Computed design of an antibody Fv against the UPF0235 protein EPN93_19390

The target is the UPF0235 protein EPN93_19390 from an unclassified member of the Spirochaetota, and the sequence modelled may be only one domain of it. The binder is an antibody Fv, a heavy chain (HC) paired with a light chain (LC). Residues are numbered sequentially along each chain, not by an antibody numbering scheme.

Target sequence: MSYGIWMSAGYCMESKQISRIDIRVAPKSSQSKIVIEESARIKVFVNSPPADGKANAECIRLMARALDISKSRIEIEKGASARTKRIAITGLTTDEILKRLTHHVESSR

Starting design, HC and then LC: VH: QVQLVQSGAEVKKPGASVKVSCKASGFNITNYVIHWVRQAPGQRLEWMGWINFKEGKTIYDAKFQGRVTITRDTSASTAYMELSSLRSEDTAVYYCARIGNGFIVKNVWGQGTLVTVSS VL: DIVMTQSPDSLAVSLGERATINCKSSQSVLVSDINANALAWYQQKPGQPPKLLIYWASLRASGVPDRFSGSGSGTDFTLTISSLQAEDVAVYYCKQNLNLPTFGGGTKVEIK

In its modelled pose, the starting design sat across the target's strand residues I36 to I42 and the helix running from T94 to E106. HC F103, in the third heavy-chain loop, lay against the target's I36, L98, L101 and T102. Beside it, HC N101 bonded to the backbone of the target's E37 and E38, while HC N31, Y32 and I104 met R109 at the target's C-terminal end. On the light chain, I34 in the first loop covered the target's I21, I42 and L98, W56 and L59 in and beside the second loop leaned on the helix, and D33 paired backbone to backbone with the target's D22. The structures, and every change in binding described below, were predicted by computation; nothing was measured. Each variant carried two edits and was compared with the running best.

The first variant combined HC V105R with LC S58N. It was predicted to bind far worse, so the starting design remained the running best. V105, in the third heavy-chain loop, had rested on the target's T102, with its backbone bonded to E106; S58, in the second light-chain loop, only grazed D95. The model found no dependable placement for the variant. Arginine is much larger than valine and charged, which may have disturbed the fit at T102.

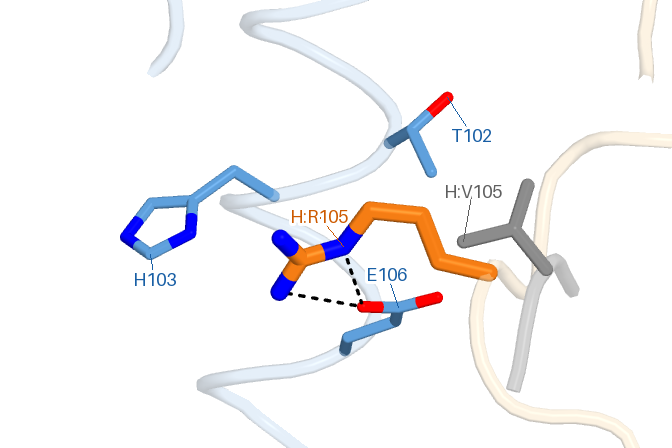
HC V105R near the target's T102, H103 and E106, with the old side chain gray, the new one orange and the target's residues blue. Each close-up shows one of several predicted models, with close polar atoms joined by dashes; some don't hold up in repeat predictions, and the text doesn't count them.

Next came LC D33T with LC Y55D. Predicted binding was far weaker, and neither edit was kept. D33 sits in the first light-chain loop, where its backbone paired with the target's D22 even though the two acids carry like charges. Y55, a framework residue beside the second loop, lightly touched K99 and T102. No reliable pose emerged, so the contacts cannot say which edit did the harm. One possibility is that the loss of tyrosine's ring mattered.

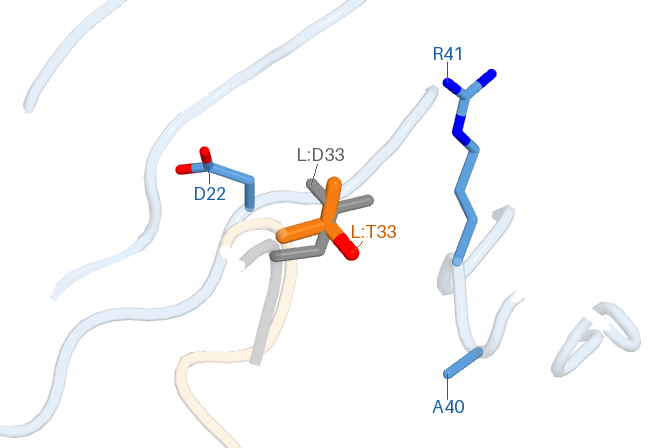
LC D33T near the target's D22, A40 and R41.

Another variant paired HC V33Y with LC V31N. It ranked better than the running best, and both edits were carried forward. Y33, in the first heavy-chain loop, packed against the target's E38 just as V33 had. In the first light-chain loop, V31 had only brushed S39 and A40, whereas the side chain of N31 bonded to the backbone of S39. A polar side chain can make a bond that valine cannot, which may have helped, though the two edits were not separated.

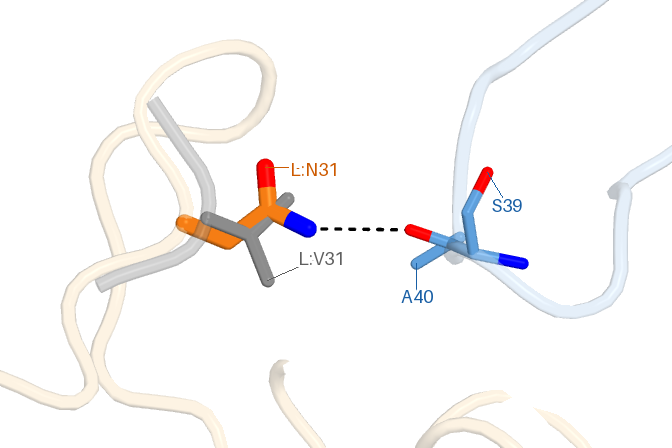
LC V31N near the target's S39 and A40.

HC N101R and LC Y55S were then tried together. This variant ranked far worse and was dropped. The side chain of N101 had bonded to the backbone of the target's E37 and packed on E38 and A40. R101 bonded to the backbone of I36 instead and lost that packing, while S55 held no lasting contact with the target. The longer, charged arginine probably suited this tight spot less well, but the loss of the tyrosine ring could also have contributed.

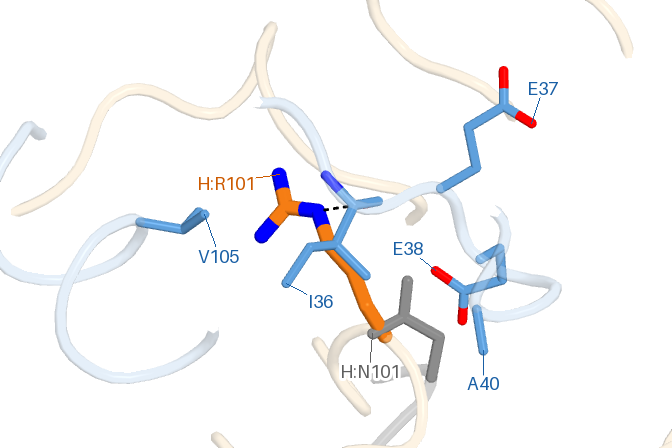
HC N101R near the target's I36, E37, E38, A40 and V105.

The following variant held HC F103Y and HC K106E, both in the third heavy-chain loop. It was predicted to bind far worse, and the running best stood. Y103 kept its packing on the target's I36, A40 and L98 and added I42 and two hydrogen bonds, but it gave up its packing on L101 and T102. At 106, a lysine lying against the target's E106 became a glutamate. Its backbone bonded to E106, yet two negative side chains now faced each other, a likely penalty.

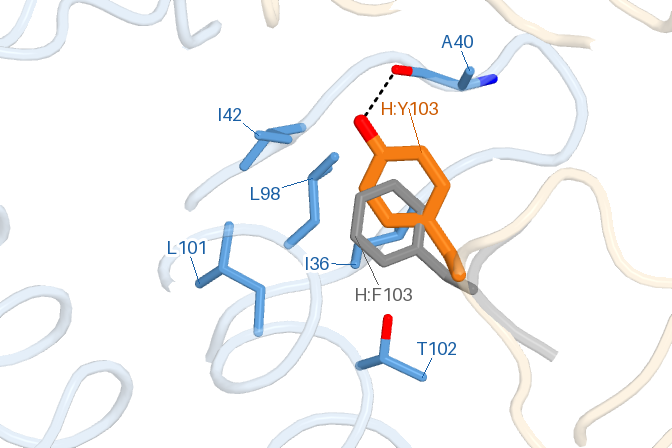
HC F103Y near the target's I36, A40, I42, L98, L101 and T102.

HC G102N was combined with LC I34M. Predicted binding was stronger, and both edits joined the running best. N102 touched the target's T102 as lightly as G102 had. M34, in the first light-chain loop, covered I21 as well as the I42 and L98 that I34 had covered. Methionine's long, flexible, greasy side chain may suit this apolar patch, although the effect of G102N was not tested apart from it.

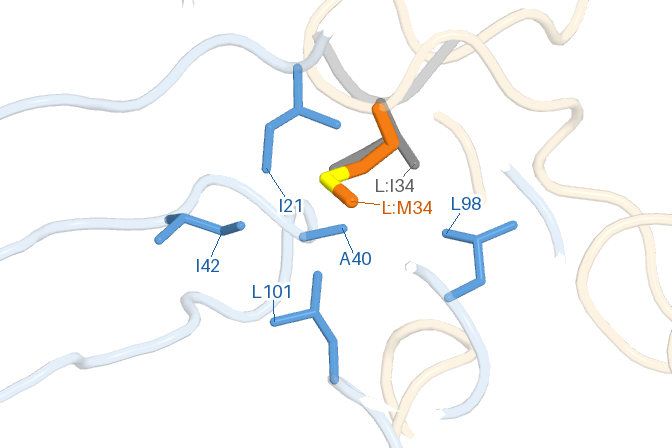
LC I34M near the target's I21, A40, I42, L98 and L101.

HC F103Y returned, this time with HC K106R. The variant ranked far worse and was not kept. R106 preserved the positive charge near the target's E106, and its backbone bonded there. Y103, however, packed only on I36 and E37, where F103 had covered I36, A40, L98, L101, T102 and V105. Tyrosine's added hydroxyl may be poorly placed among these mostly apolar neighbors.

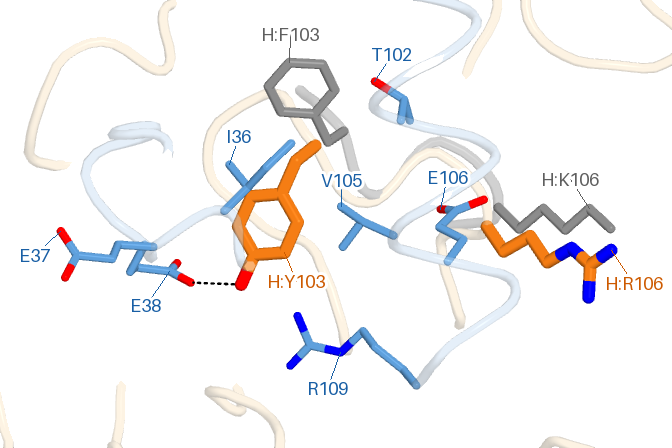
HC F103Y and HC K106R near the target's I36, E37, E38, T102, V105, E106 and R109.

In the next variant, HC F103Y was joined by LC M34V. It too was predicted to bind far worse, leaving the running best unchanged. Y103 left the pocket altogether and lay against the target's E106 and R109, and HC Y32 lost its hold on R109. V34 still met I42 and L98 but no longer reached I21. The polar hydroxyl may have favored the more charged surroundings, while the shorter valine gave up some cover of its own.

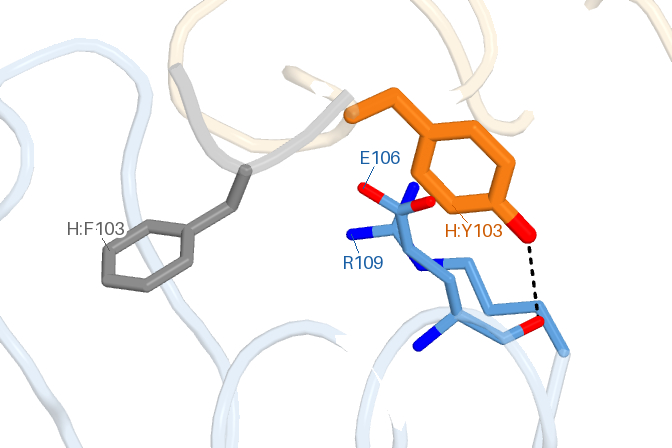
HC F103Y near the target's E106 and R109, with the old binder laid onto the new pose.

HC I104L came with LC M34F. Predicted binding was far weaker, and both edits were dropped. I104, in the third heavy-chain loop, had only light contact with the target's V105, E106 and R109, whereas M34 was packed among I21, I42 and L98. The model gave no trustworthy position for either new side chain. A rigid aromatic ring may fit less easily than flexible methionine, but the contacts cannot settle it.

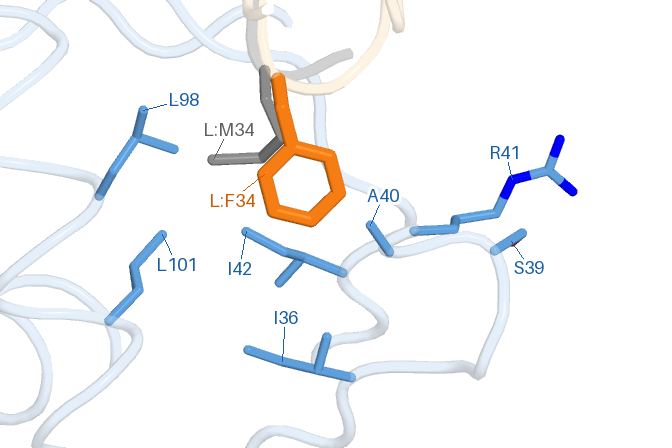
LC M34F near the target's I36, S39, A40, R41, I42, L98 and L101, with the variant laid onto the earlier design's pose.

LC M34A and LC S58I made up another variant. It ranked far worse, and the running best held. Alanine is much smaller than methionine and would be expected to leave the apolar patch at the target's I21, I42 and L98 poorly covered. S58 had lain lightly against D95. Because the variant had no dependable pose, the share owed to each edit is unknown.

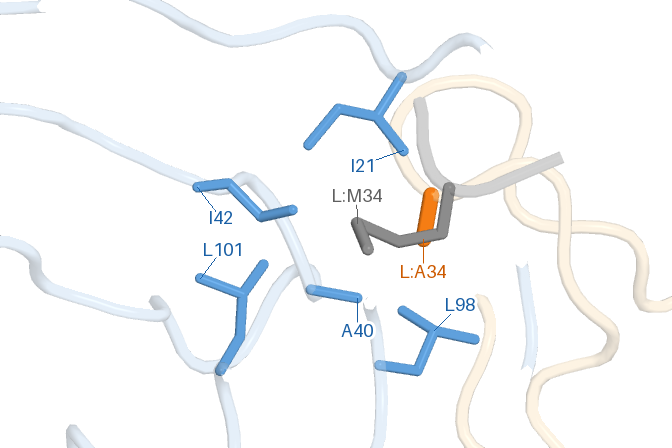
LC M34A near the target's I21, A40, I42, L98 and L101.

LC S32T was tried with LC S58L. The variant was predicted to bind far worse, so neither edit went forward. Both positions touched the target as lightly after the change as before: 32 at D22, in the first light-chain loop, and 58 at D95, in the second. HC N101 even gained packing on A40. The contacts do not explain so large a drop.

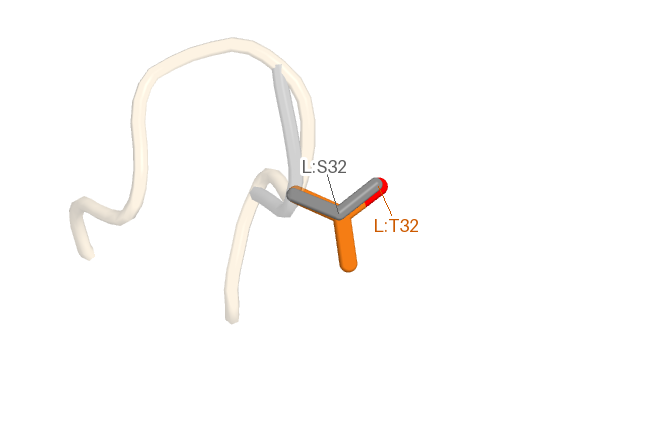
LC S32T, with no target residue close enough to be drawn.

LC D33F and LC N35Y, both in the first light-chain loop, were changed together. The variant ranked better, and both edits were carried forward. F33 kept the backbone pairing with the target's D22 and packed on R41, though D33's salt bridge to R24 was lost. N35 had barely met R20 and T94; Y35 packed on R20, I21 and D22 and bonded to D22 and R86. Tyrosine offers both a ring and a hydroxyl, which probably suits this mixed surface, but the gain belongs to the pair.

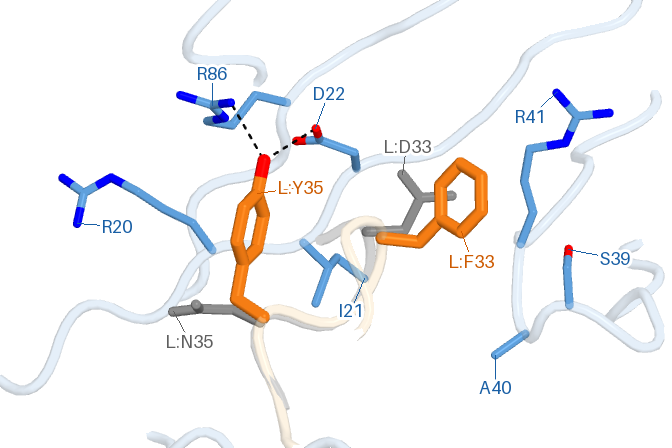
LC D33F and LC N35Y near the target's R20, I21, D22, S39, A40, R41 and R86.

HC F103Y was then paired with LC A36G. Predicted binding was far weaker, and the running best was unchanged. Y103 bonded to the backbone of the target's I36 and packed on I36 and E37, but lost A40, L98, L101, T102 and V105. G36, in the first light-chain loop, touched T94 and L98 as lightly as A36 had. The polar hydroxyl again offers a plausible reason, though glycine's flexibility cannot be excluded.

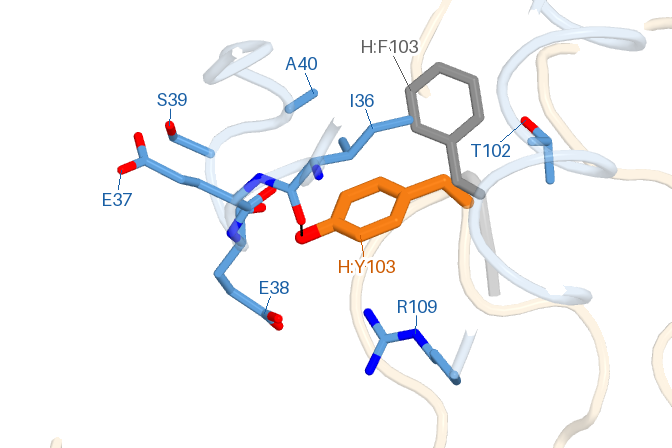
HC F103Y near the target's I36, E37, E38, S39, A40, T102 and R109.

A further variant carried HC Y33V, which restored the starting residue, and LC M34V. It was predicted to bind far worse and was set aside. V33 still packed on the target's E38. M34 had by now covered I21, A40, I42, L98 and L101, of which V34 kept only I42 and L98. The shorter side chain's reduced reach is the clearest change, but the two edits were not separated.

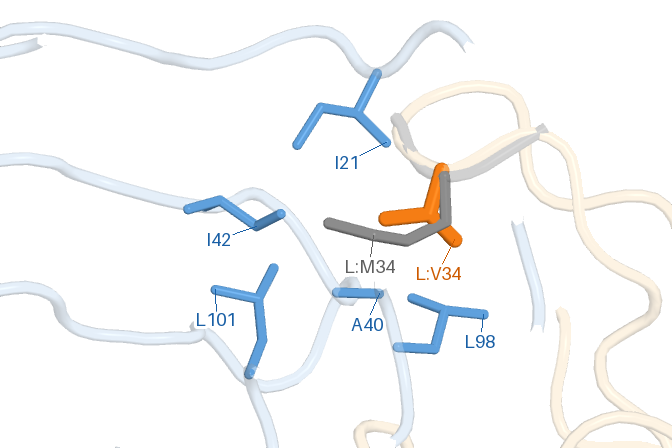
LC M34V near the target's I21, A40, I42, L98 and L101.

HC Y32S was combined with LC L59V. The variant ranked far worse, and both edits were discarded. Y32, in the first heavy-chain loop, had packed on the target's R109, and S32 made no lasting contact. L59, in the second light-chain loop, had covered D95, L98 and K99, while V59 kept only D95. The whole pose shifted, and HC F103 lost I36 and A40. Losing bulk at both positions probably loosened the fit.

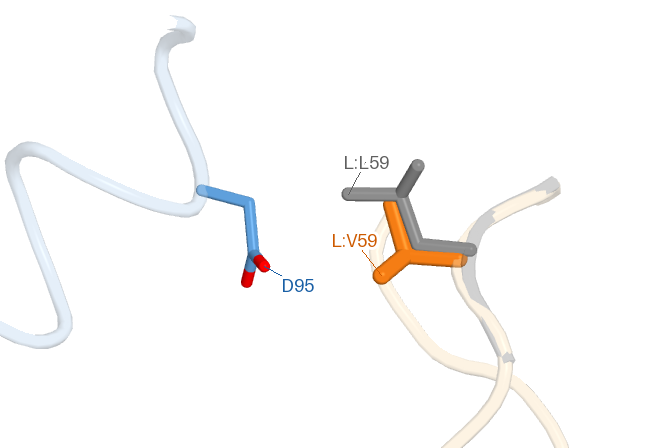
LC L59V near the target's D95, with the old binder laid onto the new pose.

HC W50R and HC V105F were tested together. Predicted binding was far weaker, and the running best stayed in place. W50, in the second heavy-chain loop, had only skimmed the target's E38, and R50 found no firm contact. V105 had packed on T102; F105 did not hold there or anywhere else. Phenylalanine may simply be too large for the space that valine filled.

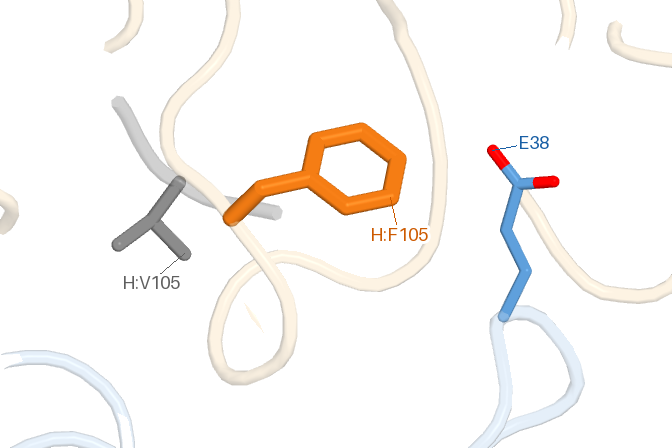
HC V105F near the target's E38, with the old binder laid onto the new pose.

LC F33N was paired with LC Y35H. The variant ranked worse, though not by the widest of margins, and was not kept. N33 retained both the backbone pairing with the target's D22 and the packing on R41. H35 packed only on R20, losing I21 and the bonds to D22 and R86. Histidine's smaller ring, without tyrosine's hydroxyl, probably served this site less well.

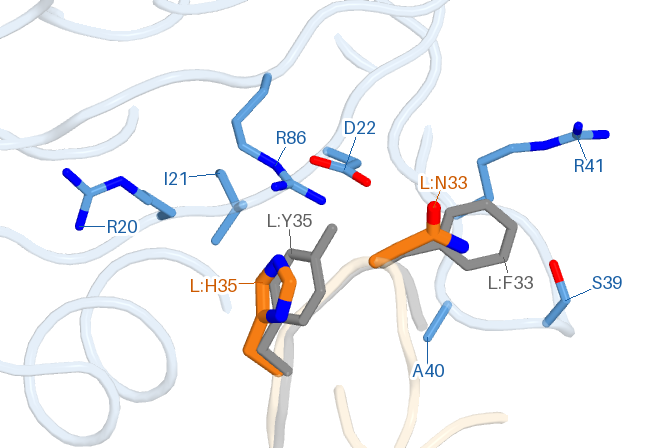
LC Y35H and LC F33N near the target's R20, I21, D22, S39, A40, R41 and R86.

HC F103L was joined by LC S58Y. It was predicted to bind far worse, and neither edit was adopted. L103 packed only on the target's I36, with its backbone bonded to T102, so most of the pocket lost its cover. S58 had bonded to D95, whereas Y58 made no steady contact. Leucine is apolar but lacks phenylalanine's broad ring, a likely handicap here, although the change at 58 may have added to it.

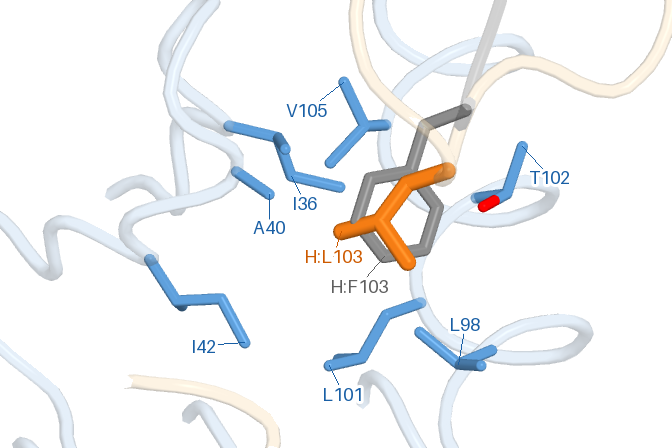
HC F103L near the target's I36, A40, I42, L98, L101, T102 and V105.

The overall best was therefore the variant that brought in LC D33F and N35Y, on top of HC V33Y and G102N and LC V31N and I34M. It was predicted to bind far better than the starting design, in a pose the model held with confidence.

Final design, HC and then LC: VH: QVQLVQSGAEVKKPGASVKVSCKASGFNITNYYIHWVRQAPGQRLEWMGWINFKEGKTIYDAKFQGRVTITRDTSASTAYMELSSLRSEDTAVYYCARIGNNFIVKNVWGQGTLVTVSS VL: DIVMTQSPDSLAVSLGERATINCKSSQSVLNSFMYANALAWYQQKPGQPPKLLIYWASLRASGVPDRFSGSGSGTDFTLTISSLQAEDVAVYYCKQNLNLPTFGGGTKVEIK

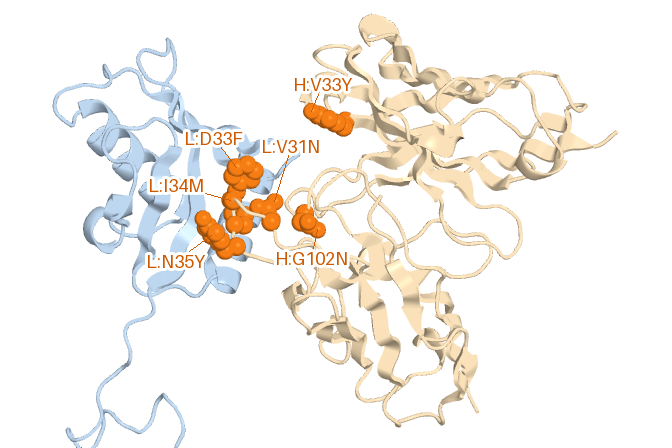
The whole final complex, with the target pale blue, the binder pale orange and the side chains that differ from the start shown as orange spheres.

For this target, the predictions favor a binder that fills an apolar pocket and surrounds it with well-placed polar contacts. HC 103 is the center of the interface and calls for phenylalanine: tyrosine fared far worse with four different partners, and leucine did so once. LC 34 wants a long, flexible, apolar side chain. Methionine served best, while valine, alanine and phenylalanine all appeared in far weaker variants, though never alone. LC 59 seems to need leucine's reach along the helix.

Around that core, the predictions favor asparagine at HC 101 and LC 31 for bonds to the target's backbone, tyrosine at HC 32 against R109, and tyrosine at LC 35 to meet R20, D22 and R86. Phenylalanine at LC 33 came in with that tyrosine, so its own worth is uncertain. Valine at HC 105 and serine at LC 58 appear to be best left small, since every larger replacement tried was predicted to do far worse, always beside a second edit. LC Y55 is probably worth keeping for its ring.

What to avoid, then, is a polar group in the pocket at HC 103, a shortened side chain at LC 34 or 59, added bulk at HC 105 or LC 58, and probably a negative charge at HC 106, facing the target's E106. Since every variant changed two residues, these lessons are strongest where one position failed with several partners, as at HC 103, and more tentative elsewhere.